Reading a nanobody interface through its mutations

The target is an integration host factor-like helix-two turn-helix domain-containing protein from Streptomycetaceae.

Target sequence: MALPALTAEVRAEAVKKAAAVRKERGEILAQLKDGKVSLKEVLEREGTVVGKVYVRRLLESMPGIGKVRAAQLLDELEISESRRVQGLGARQKERLLELFTPAA

Starting nanobody binder, numbered sequentially along the chain: QVQLVESGGGMVQPGGSLRLSCAASGFIFGIHHMSWVRRAPGKGPEWVSDILAFIGLTYYADSVKGRFTISRDNAKNTLYLQMNSLKPEDTALYYCVKQKLGRRRDFDSWGQGTQVTVSS

Computed backbone of the complex, before any changes:
Amino acid sequence: MALPALTAEVRAEAVKKAAAVRKERGEILAQLKDGKVSLKEVLEREGTVVGKVYVRRLLESMPGIGKVRAAQLLDELEISESRRVQGLGARQKERLLELFTPAA
Amino acid sequence: QVQLVESGGGMVQPGGSLRLSCAASGFIFGIHHMSWVRRAPGKGPEWVSDILAFIGLTYYADSVKGRFTISRDNAKNTLYLQMNSLKPEDTALYYCVKQKLGRRRDFDSWGQGTQVTVSS
């Protein structure tokens, strides 16, 4: 075999893994929306579950933030509509945290 | 052009109340944290209160806690300060202040101020 090929078993396993990731991602974002986890906790999470989430989607999952305010924030922060969480620099993460979790 | 226009100041006896308003324009009000800062005669600026854009959390200087209430109406682009149980020490020029996005208490725009005078 020159290259690995997708078999029915490999394809089925990939579908199961994708579904599991979507479920976990949905649960984390719902917890963020409900205030059960902080943005800091979510941004500290490693891996692709959060890392591949669009920043717009993450903002829309903050309590009280809809599509309009999320878009305004991205524009003001100069963050592309296509930016994913894993593409955020440390400075950008710090700005987001200051916006939603100010030091008391 | 950011504009912050305060109103509602005036003269009042100790124990009285006033409500300050700040009309905001030239920026996206609903995503910025806002503050009130005051300057008493012969003194430097003193931070009075913050209100956050998204969570609605409020913070107060110890000297005004329990007497002042900050609020905002994002639909009207207006910031408020309800001042109760006023004391002569509250006499000052009160400024509506915009914070830089993502920078806590980094003030980048100030109104002209509205005078509050509390005299016996």

Every structure and binding outcome here is computed from models of the complex, and none is measured.

What does I55Y do in the binder's CDR2 loop, where Ile55 rests against target Phe100?

Prediction: Modelled affinity rises sharply, and this candidate becomes the working design. Tyr55 keeps the Phe100 contact and also lies against target Pro63, hydrogen bonding to its backbone. Other contacts shift, and binder Ala53 loses a backbone hydrogen bond to target Arg69. Tyrosine probably has a suitable length and shape to span the target's helix and loop.

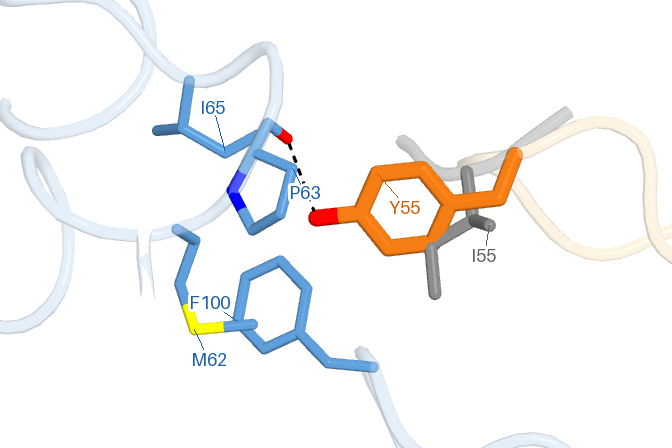
Close-up of I55Y, with the old side chain gray, the new one orange, and target Met62, Pro63, Ile65 and Phe100 blue. The close-ups each come from a single predicted structure, whose polar contacts are dashed; the text counts only contacts that most of the models share.

In CDR3, binder Arg104 leans on target Glu98. How does R104L fare?

Prediction: Expected affinity falls, so arginine stays. Leu104 touches target Pro102 instead. A positive side chain beside the acidic Glu98 may be worth more than this nonpolar contact.

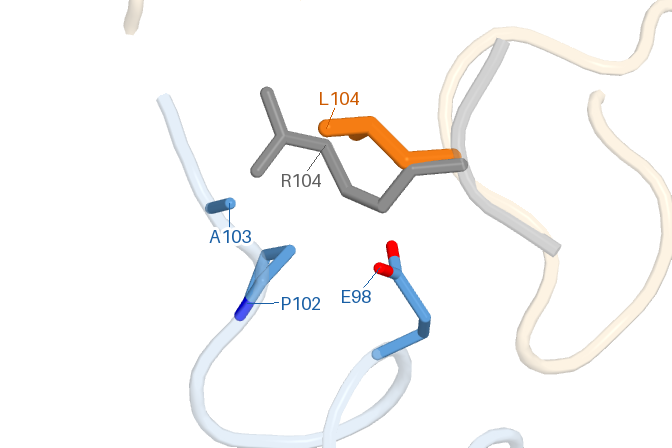
R104L with target Glu98, Pro102 and Ala103.

Binder Phe54, in CDR2, sits among target Ile65, Arg69, Leu73 and Phe100. What happens when F54Y adds a hydroxyl?

Prediction: Computed affinity falls steeply, and the mutation is dropped. The candidate cannot be placed reliably on the target, so its contacts are unknown. Burying a hydroxyl in these largely nonpolar surroundings could be costly.

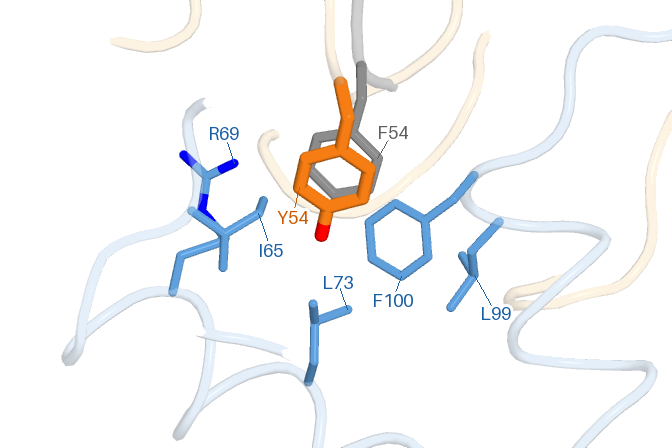
F54Y among target Ile65, Arg69, Leu73, Leu99 and Phe100.

And what if F54W offers those same target residues a larger ring system?

Prediction: There is a large fall in predicted affinity, again without a dependable model of the complex. Phe54 stays. Both substitutes are bigger than phenylalanine, which suggests that the site has little spare room.

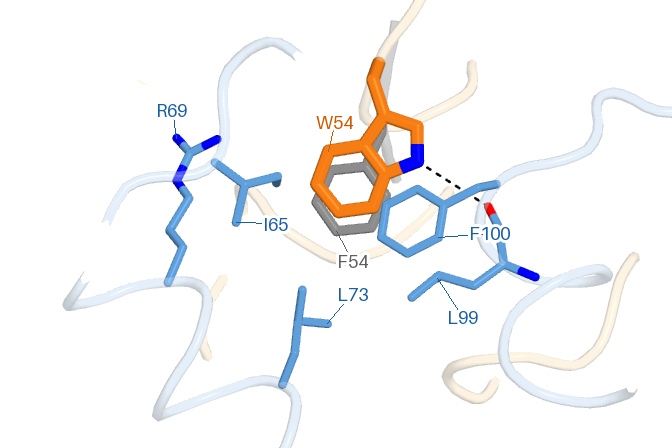
F54W among target Ile65, Arg69, Leu73, Leu99 and Phe100.

Binder Tyr59, in CDR2, only grazes Pro102, Ala103 and Ala104 in the target's tail. What follows from Y59L?

Prediction: Modelled affinity falls sharply, so tyrosine is kept. Leu59 just brushes Ala103. Binder Ile31 and Arg104 gain contacts, but binder His33 and Tyr55 lose their hydrogen bonds to the backbones of target Glu98 and Pro63. The ring may help position the binder despite touching little itself.

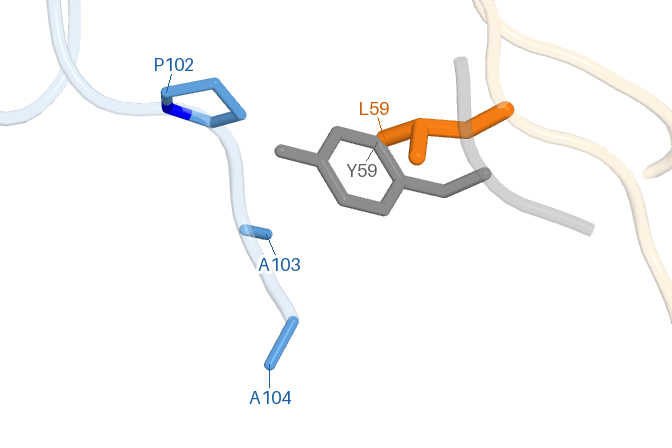
Y59L beside target Pro102, Ala103 and Ala104.

In the binder's CDR1, Gly30 skims target Arg69, while Ile31 lies on target Arg69, Leu73 and Glu76. What comes of pairing G30A with I31V?

Prediction: Expected affinity falls a long way, and the pair is discarded. No reliable arrangement emerges. Alanine might restrict the loop, or the shorter valine might cover less of the helix, but the effects cannot be separated.

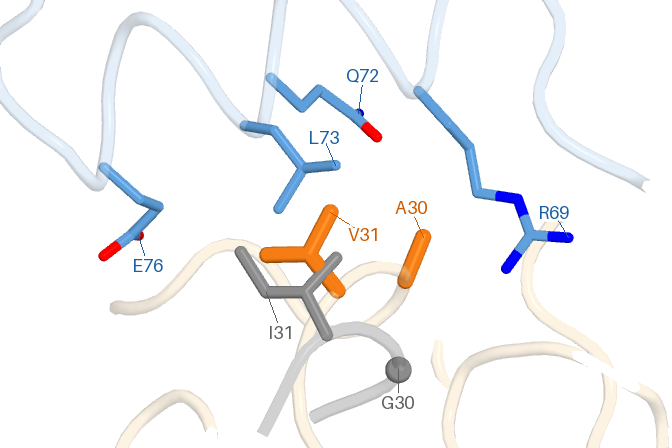
G30A and I31V with target Arg69, Gln72, Leu73 and Glu76.

Binder His33, in CDR1, bonds to the backbone of target Glu98 and touches target Leu99, while binder Tyr55 bridges target Pro63 and Phe100. How do H33Q and Y55F perform together?

Prediction: The result is a steep fall in computed affinity, and neither is kept. Gln33 retains the hydrogen bond but loses Leu99. Phe55 contacts target Met62, Pro63 and Phe100, yet has no hydroxyl to offer the Pro63 backbone. Either loss could outweigh the packing gained elsewhere.

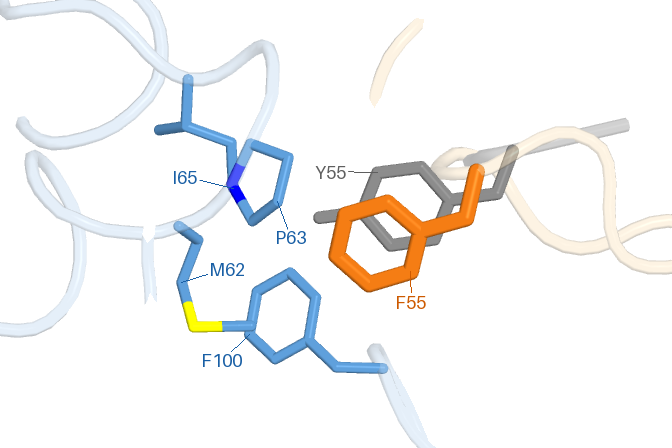
Y55F with target Met62, Pro63, Ile65 and Phe100.

Between them, binder Phe54 and Tyr55 cover target Pro63, Ile65, Arg69, Leu73 and Phe100. What is the effect of F54I with Y55G?

Prediction: Modelled affinity falls heavily, leaving the working design as it was. The binder's placement becomes uncertain. Removing both rings probably takes away much of the surface that seats CDR2, though neither mutation's share is known.

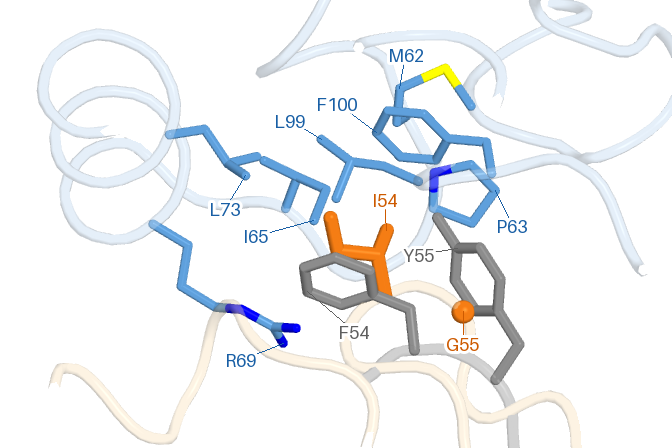
F54I and Y55G with target residues including Pro63, Ile65, Arg69, Leu73 and Phe100.

Binder Ile28, in CDR1, touches target Gln72 and Glu76. Binder Leu101, in CDR3, nestles against target Glu76, Leu77 and Leu99, and its backbone hydrogen bonds to target Arg95. Where do I28Q and L101R lead?

Prediction: Expected affinity falls sharply, and both are set aside. The model is too uncertain to show new contacts. Although an acidic residue is nearby, one or both positions may need nonpolar packing more than polarity or charge.

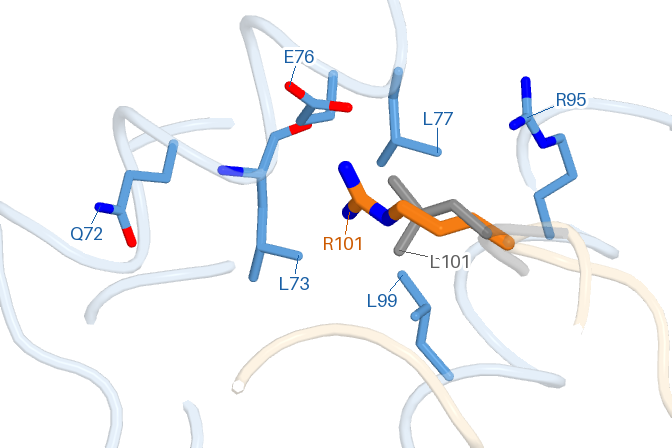
L101R, laid onto the earlier design's pose, with target Gln72, Leu73, Glu76, Leu77, Arg95 and Leu99.

Binder Leu57, in CDR2, rests on target Pro102. What does L57Y bring?

Prediction: Computed affinity rises, and Tyr57 joins Tyr55 in the working design. Its partner is still Pro102, so the contacts alone do not explain the gain. Aromatic rings often stack well on proline, which may apply here.

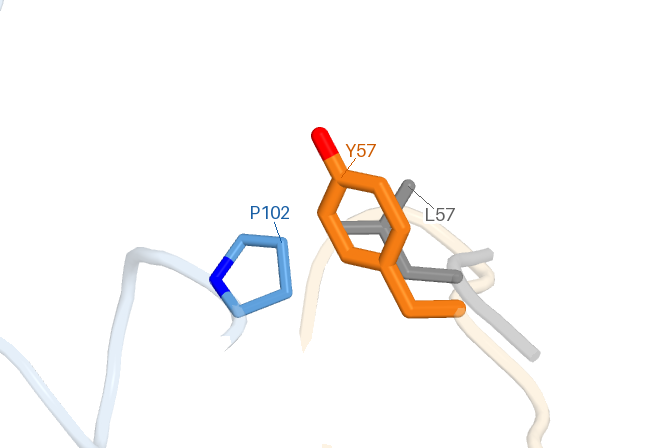
L57Y beside target Pro102.

With Tyr57 in place, what happens if Y55I restores the original residue where binder Tyr55 meets target Pro63 and Phe100?

Prediction: A large fall in modelled affinity keeps Tyr55 in the design. Ile55 touches target Pro102 instead, and the hydrogen bond to Pro63 is gone. Binder Gly30 and Ala53 regain backbone bonds to target Arg69, apparently without making up the loss.

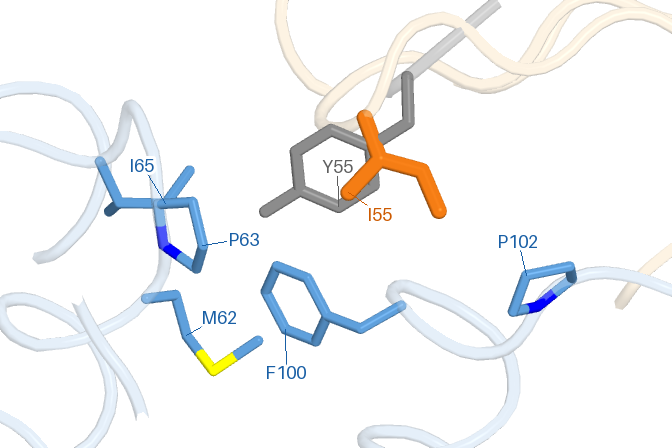
Y55I with target Met62, Pro63, Ile65, Phe100 and Pro102.

Binder His32, in CDR1, scarcely reaches target Glu76, and binder Leu52, in CDR2, has only a glancing contact with target Pro102. How does a candidate with H32Y and L52Q fare?

Prediction: Its expected affinity rises, and both mutations enter the working design. Tyr32 hydrogen bonds to Glu76, and Gln52 to the backbone of target Thr101. Turning marginal contacts into hydrogen bonds probably helps, although neither mutation can be credited alone.

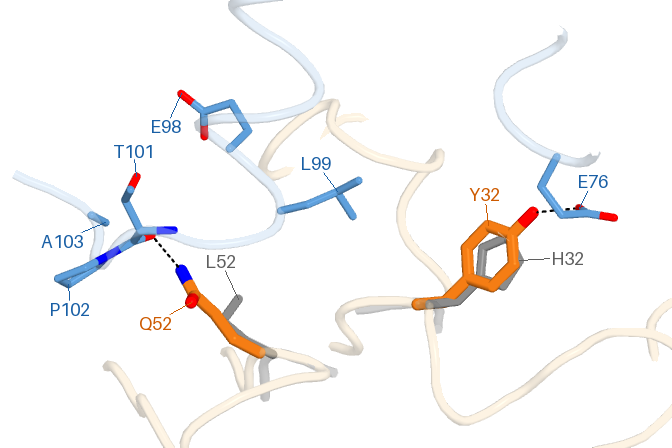
H32Y and L52Q with target Glu76, Glu98, Leu99, Thr101, Pro102 and Ala103.

Binder Tyr59 now lies against target Ala103 and hydrogen bonds to its backbone. What does Y59W change?

Prediction: Computed affinity falls, so Tyr59 remains. Trp59 covers target Pro102 and Ala103 without that bond. Binder His33 loses its bond to target Glu98, and binder Gln52 switches from the backbone of target Thr101 to that of Leu99. The bulkier ring seems to disturb the neighbouring hydrogen bonds.

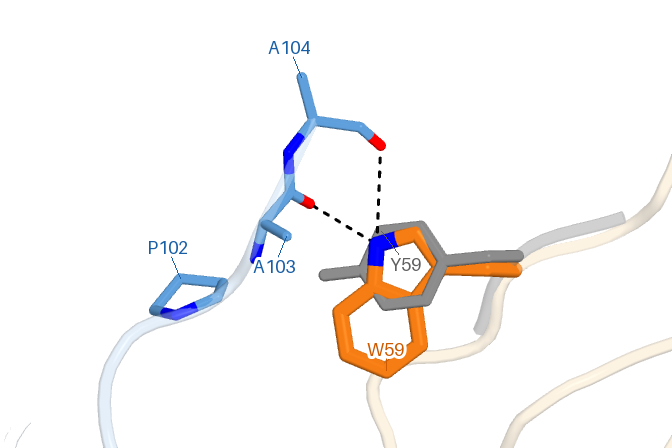
Y59W beside target Pro102, Ala103 and Ala104.

What if Y57T puts a small polar residue where binder Tyr57 lies on target Pro102?

Prediction: Modelled affinity falls steeply, and Tyr57 is retained. Thr57 touches target Ala103 instead. Binder Tyr59 loses its hold on that residue, while binder Tyr55 gains contacts with the target's tail and loses its bond to target Pro63. A larger side chain at 57 may keep CDR2 aligned.

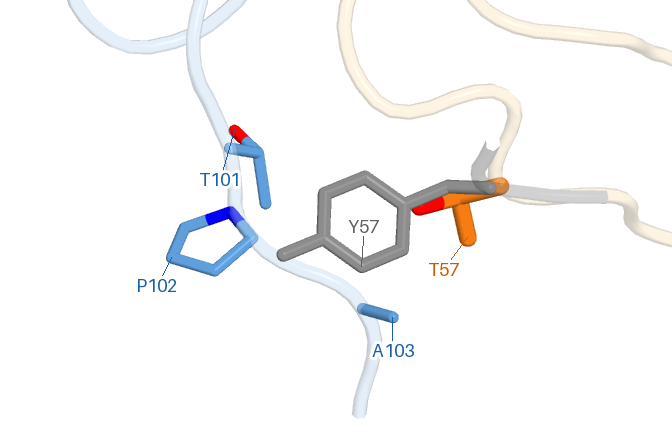
Y57T beside target Thr101, Pro102 and Ala103.

Binder His33 engages target Glu98 and Leu99, while binder Gly102, in CDR3, lightly brushes target Glu94, Arg95, Glu98 and Leu99. What results from H33S with G102K?

Prediction: Expected affinity falls sharply, and the pair is dropped. Lys102 touches target Leu77 and forms a salt bridge with target Glu78. Ser33, however, makes no lasting contact, and binder Leu101 loses target Leu99. The new charge pair apparently cannot repay the combined cost of these mutations.

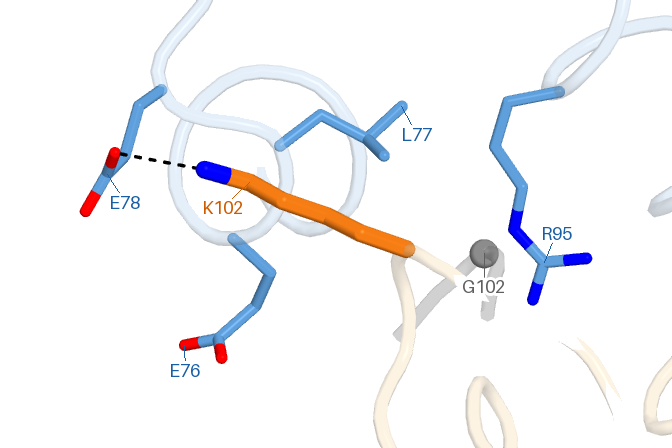
G102K, with the old binder laid onto the new pose, near target Glu76, Leu77, Glu78 and Arg95.

Binder Gly30 is just within reach of target Arg69, and binder Tyr55 still spans target Pro63 and Phe100. What do G30D and Y55M do together?

Prediction: Computed affinity falls far below that of the working design, which stands. Asp30 lies against Arg69 and forms a salt bridge with it. Met55 touches Pro63 and Phe100 but makes no hydrogen bond. The cost may come from losing tyrosine's ring and hydroxyl, glycine's flexibility, or both.

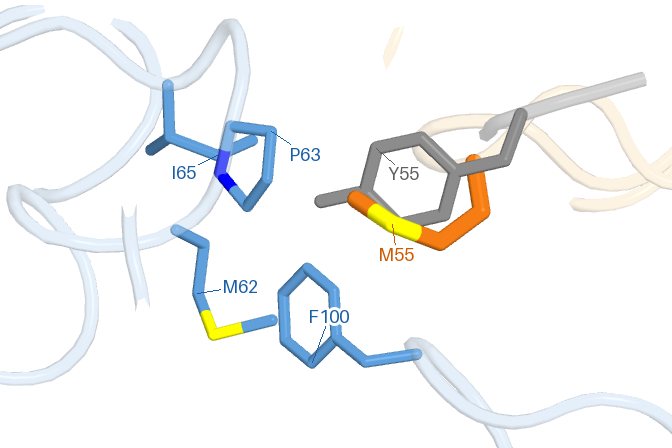
Y55M with target Met62, Pro63, Ile65 and Phe100.

Binder Tyr55 offers a ring to target Pro63 and Phe100 and a hydrogen bond to the Pro63 backbone. How does Y55W compare?

Prediction: There is a large fall in modelled affinity, and tyrosine stays. Trp55 keeps both partners and the backbone bond, and adds target Met62, so the contacts do not account for the result. Perhaps the larger ring makes them only with strain.

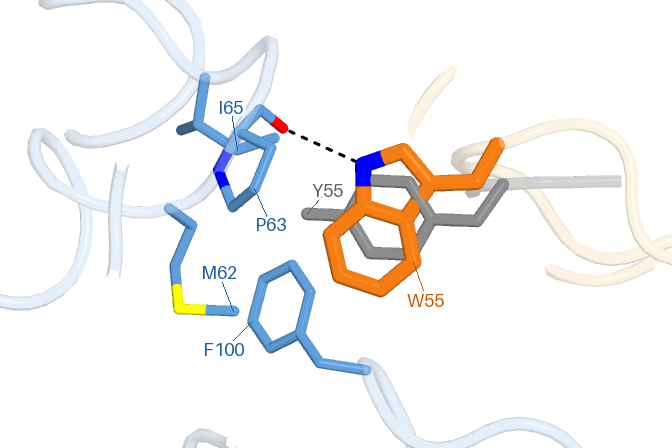
Y55W with target Met62, Pro63, Ile65 and Phe100.

The best design overall carries H32Y, L52Q, I55Y and L57Y. Its predicted affinity is far above that of the starting nanobody, and its interface is modelled with confidence.

Final sequence: QVQLVESGGGMVQPGGSLRLSCAASGFIFGIYHMSWVRRAPGKGPEWVSDIQAFYGYTYYADSVKGRFTISRDNAKNTLYLQMNSLKPEDTALYYCVKQKLGRRRDFDSWGQGTQVTVSS

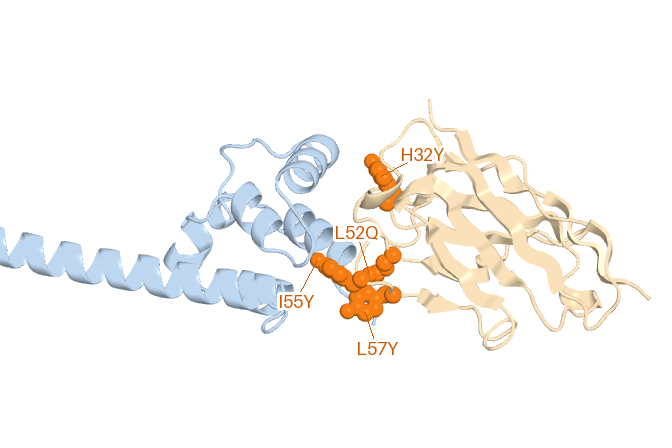
The whole final complex, with the target pale blue, the binder pale orange, and the side chains that differ from the start as orange spheres.

For this target, the predictions favor a binder with an aromatic CDR2. Phe54 suits the nonpolar patch of target Ile65, Leu73 and Phe100, while Tyr55 spans target Pro63 and Phe100 and bonds to the Pro63 backbone. Binder Tyr57 and Tyr59 follow the target's tail along Pro102 and Ala103.

Along the target's helices, the favored design keeps nonpolar side chains at binder Ile28, Ile31 and Leu101, and around them it places hydrogen bond donors. Binder Tyr32 reaches target Glu76, and binder His33 and Gln52 reach the backbones of target Glu98 and Thr101. These positions were changed only in pairs, so their individual roles are less certain. At binder position 104, arginine is preferred to leucine.

The predictions argue against enlarging Phe54, replacing the tyrosines at 55, 57 or 59 with the smaller or bulkier residues tried, and giving up established packing and hydrogen bonds for a new salt bridge. How well a side chain fits appears to matter more than how many target residues it touches.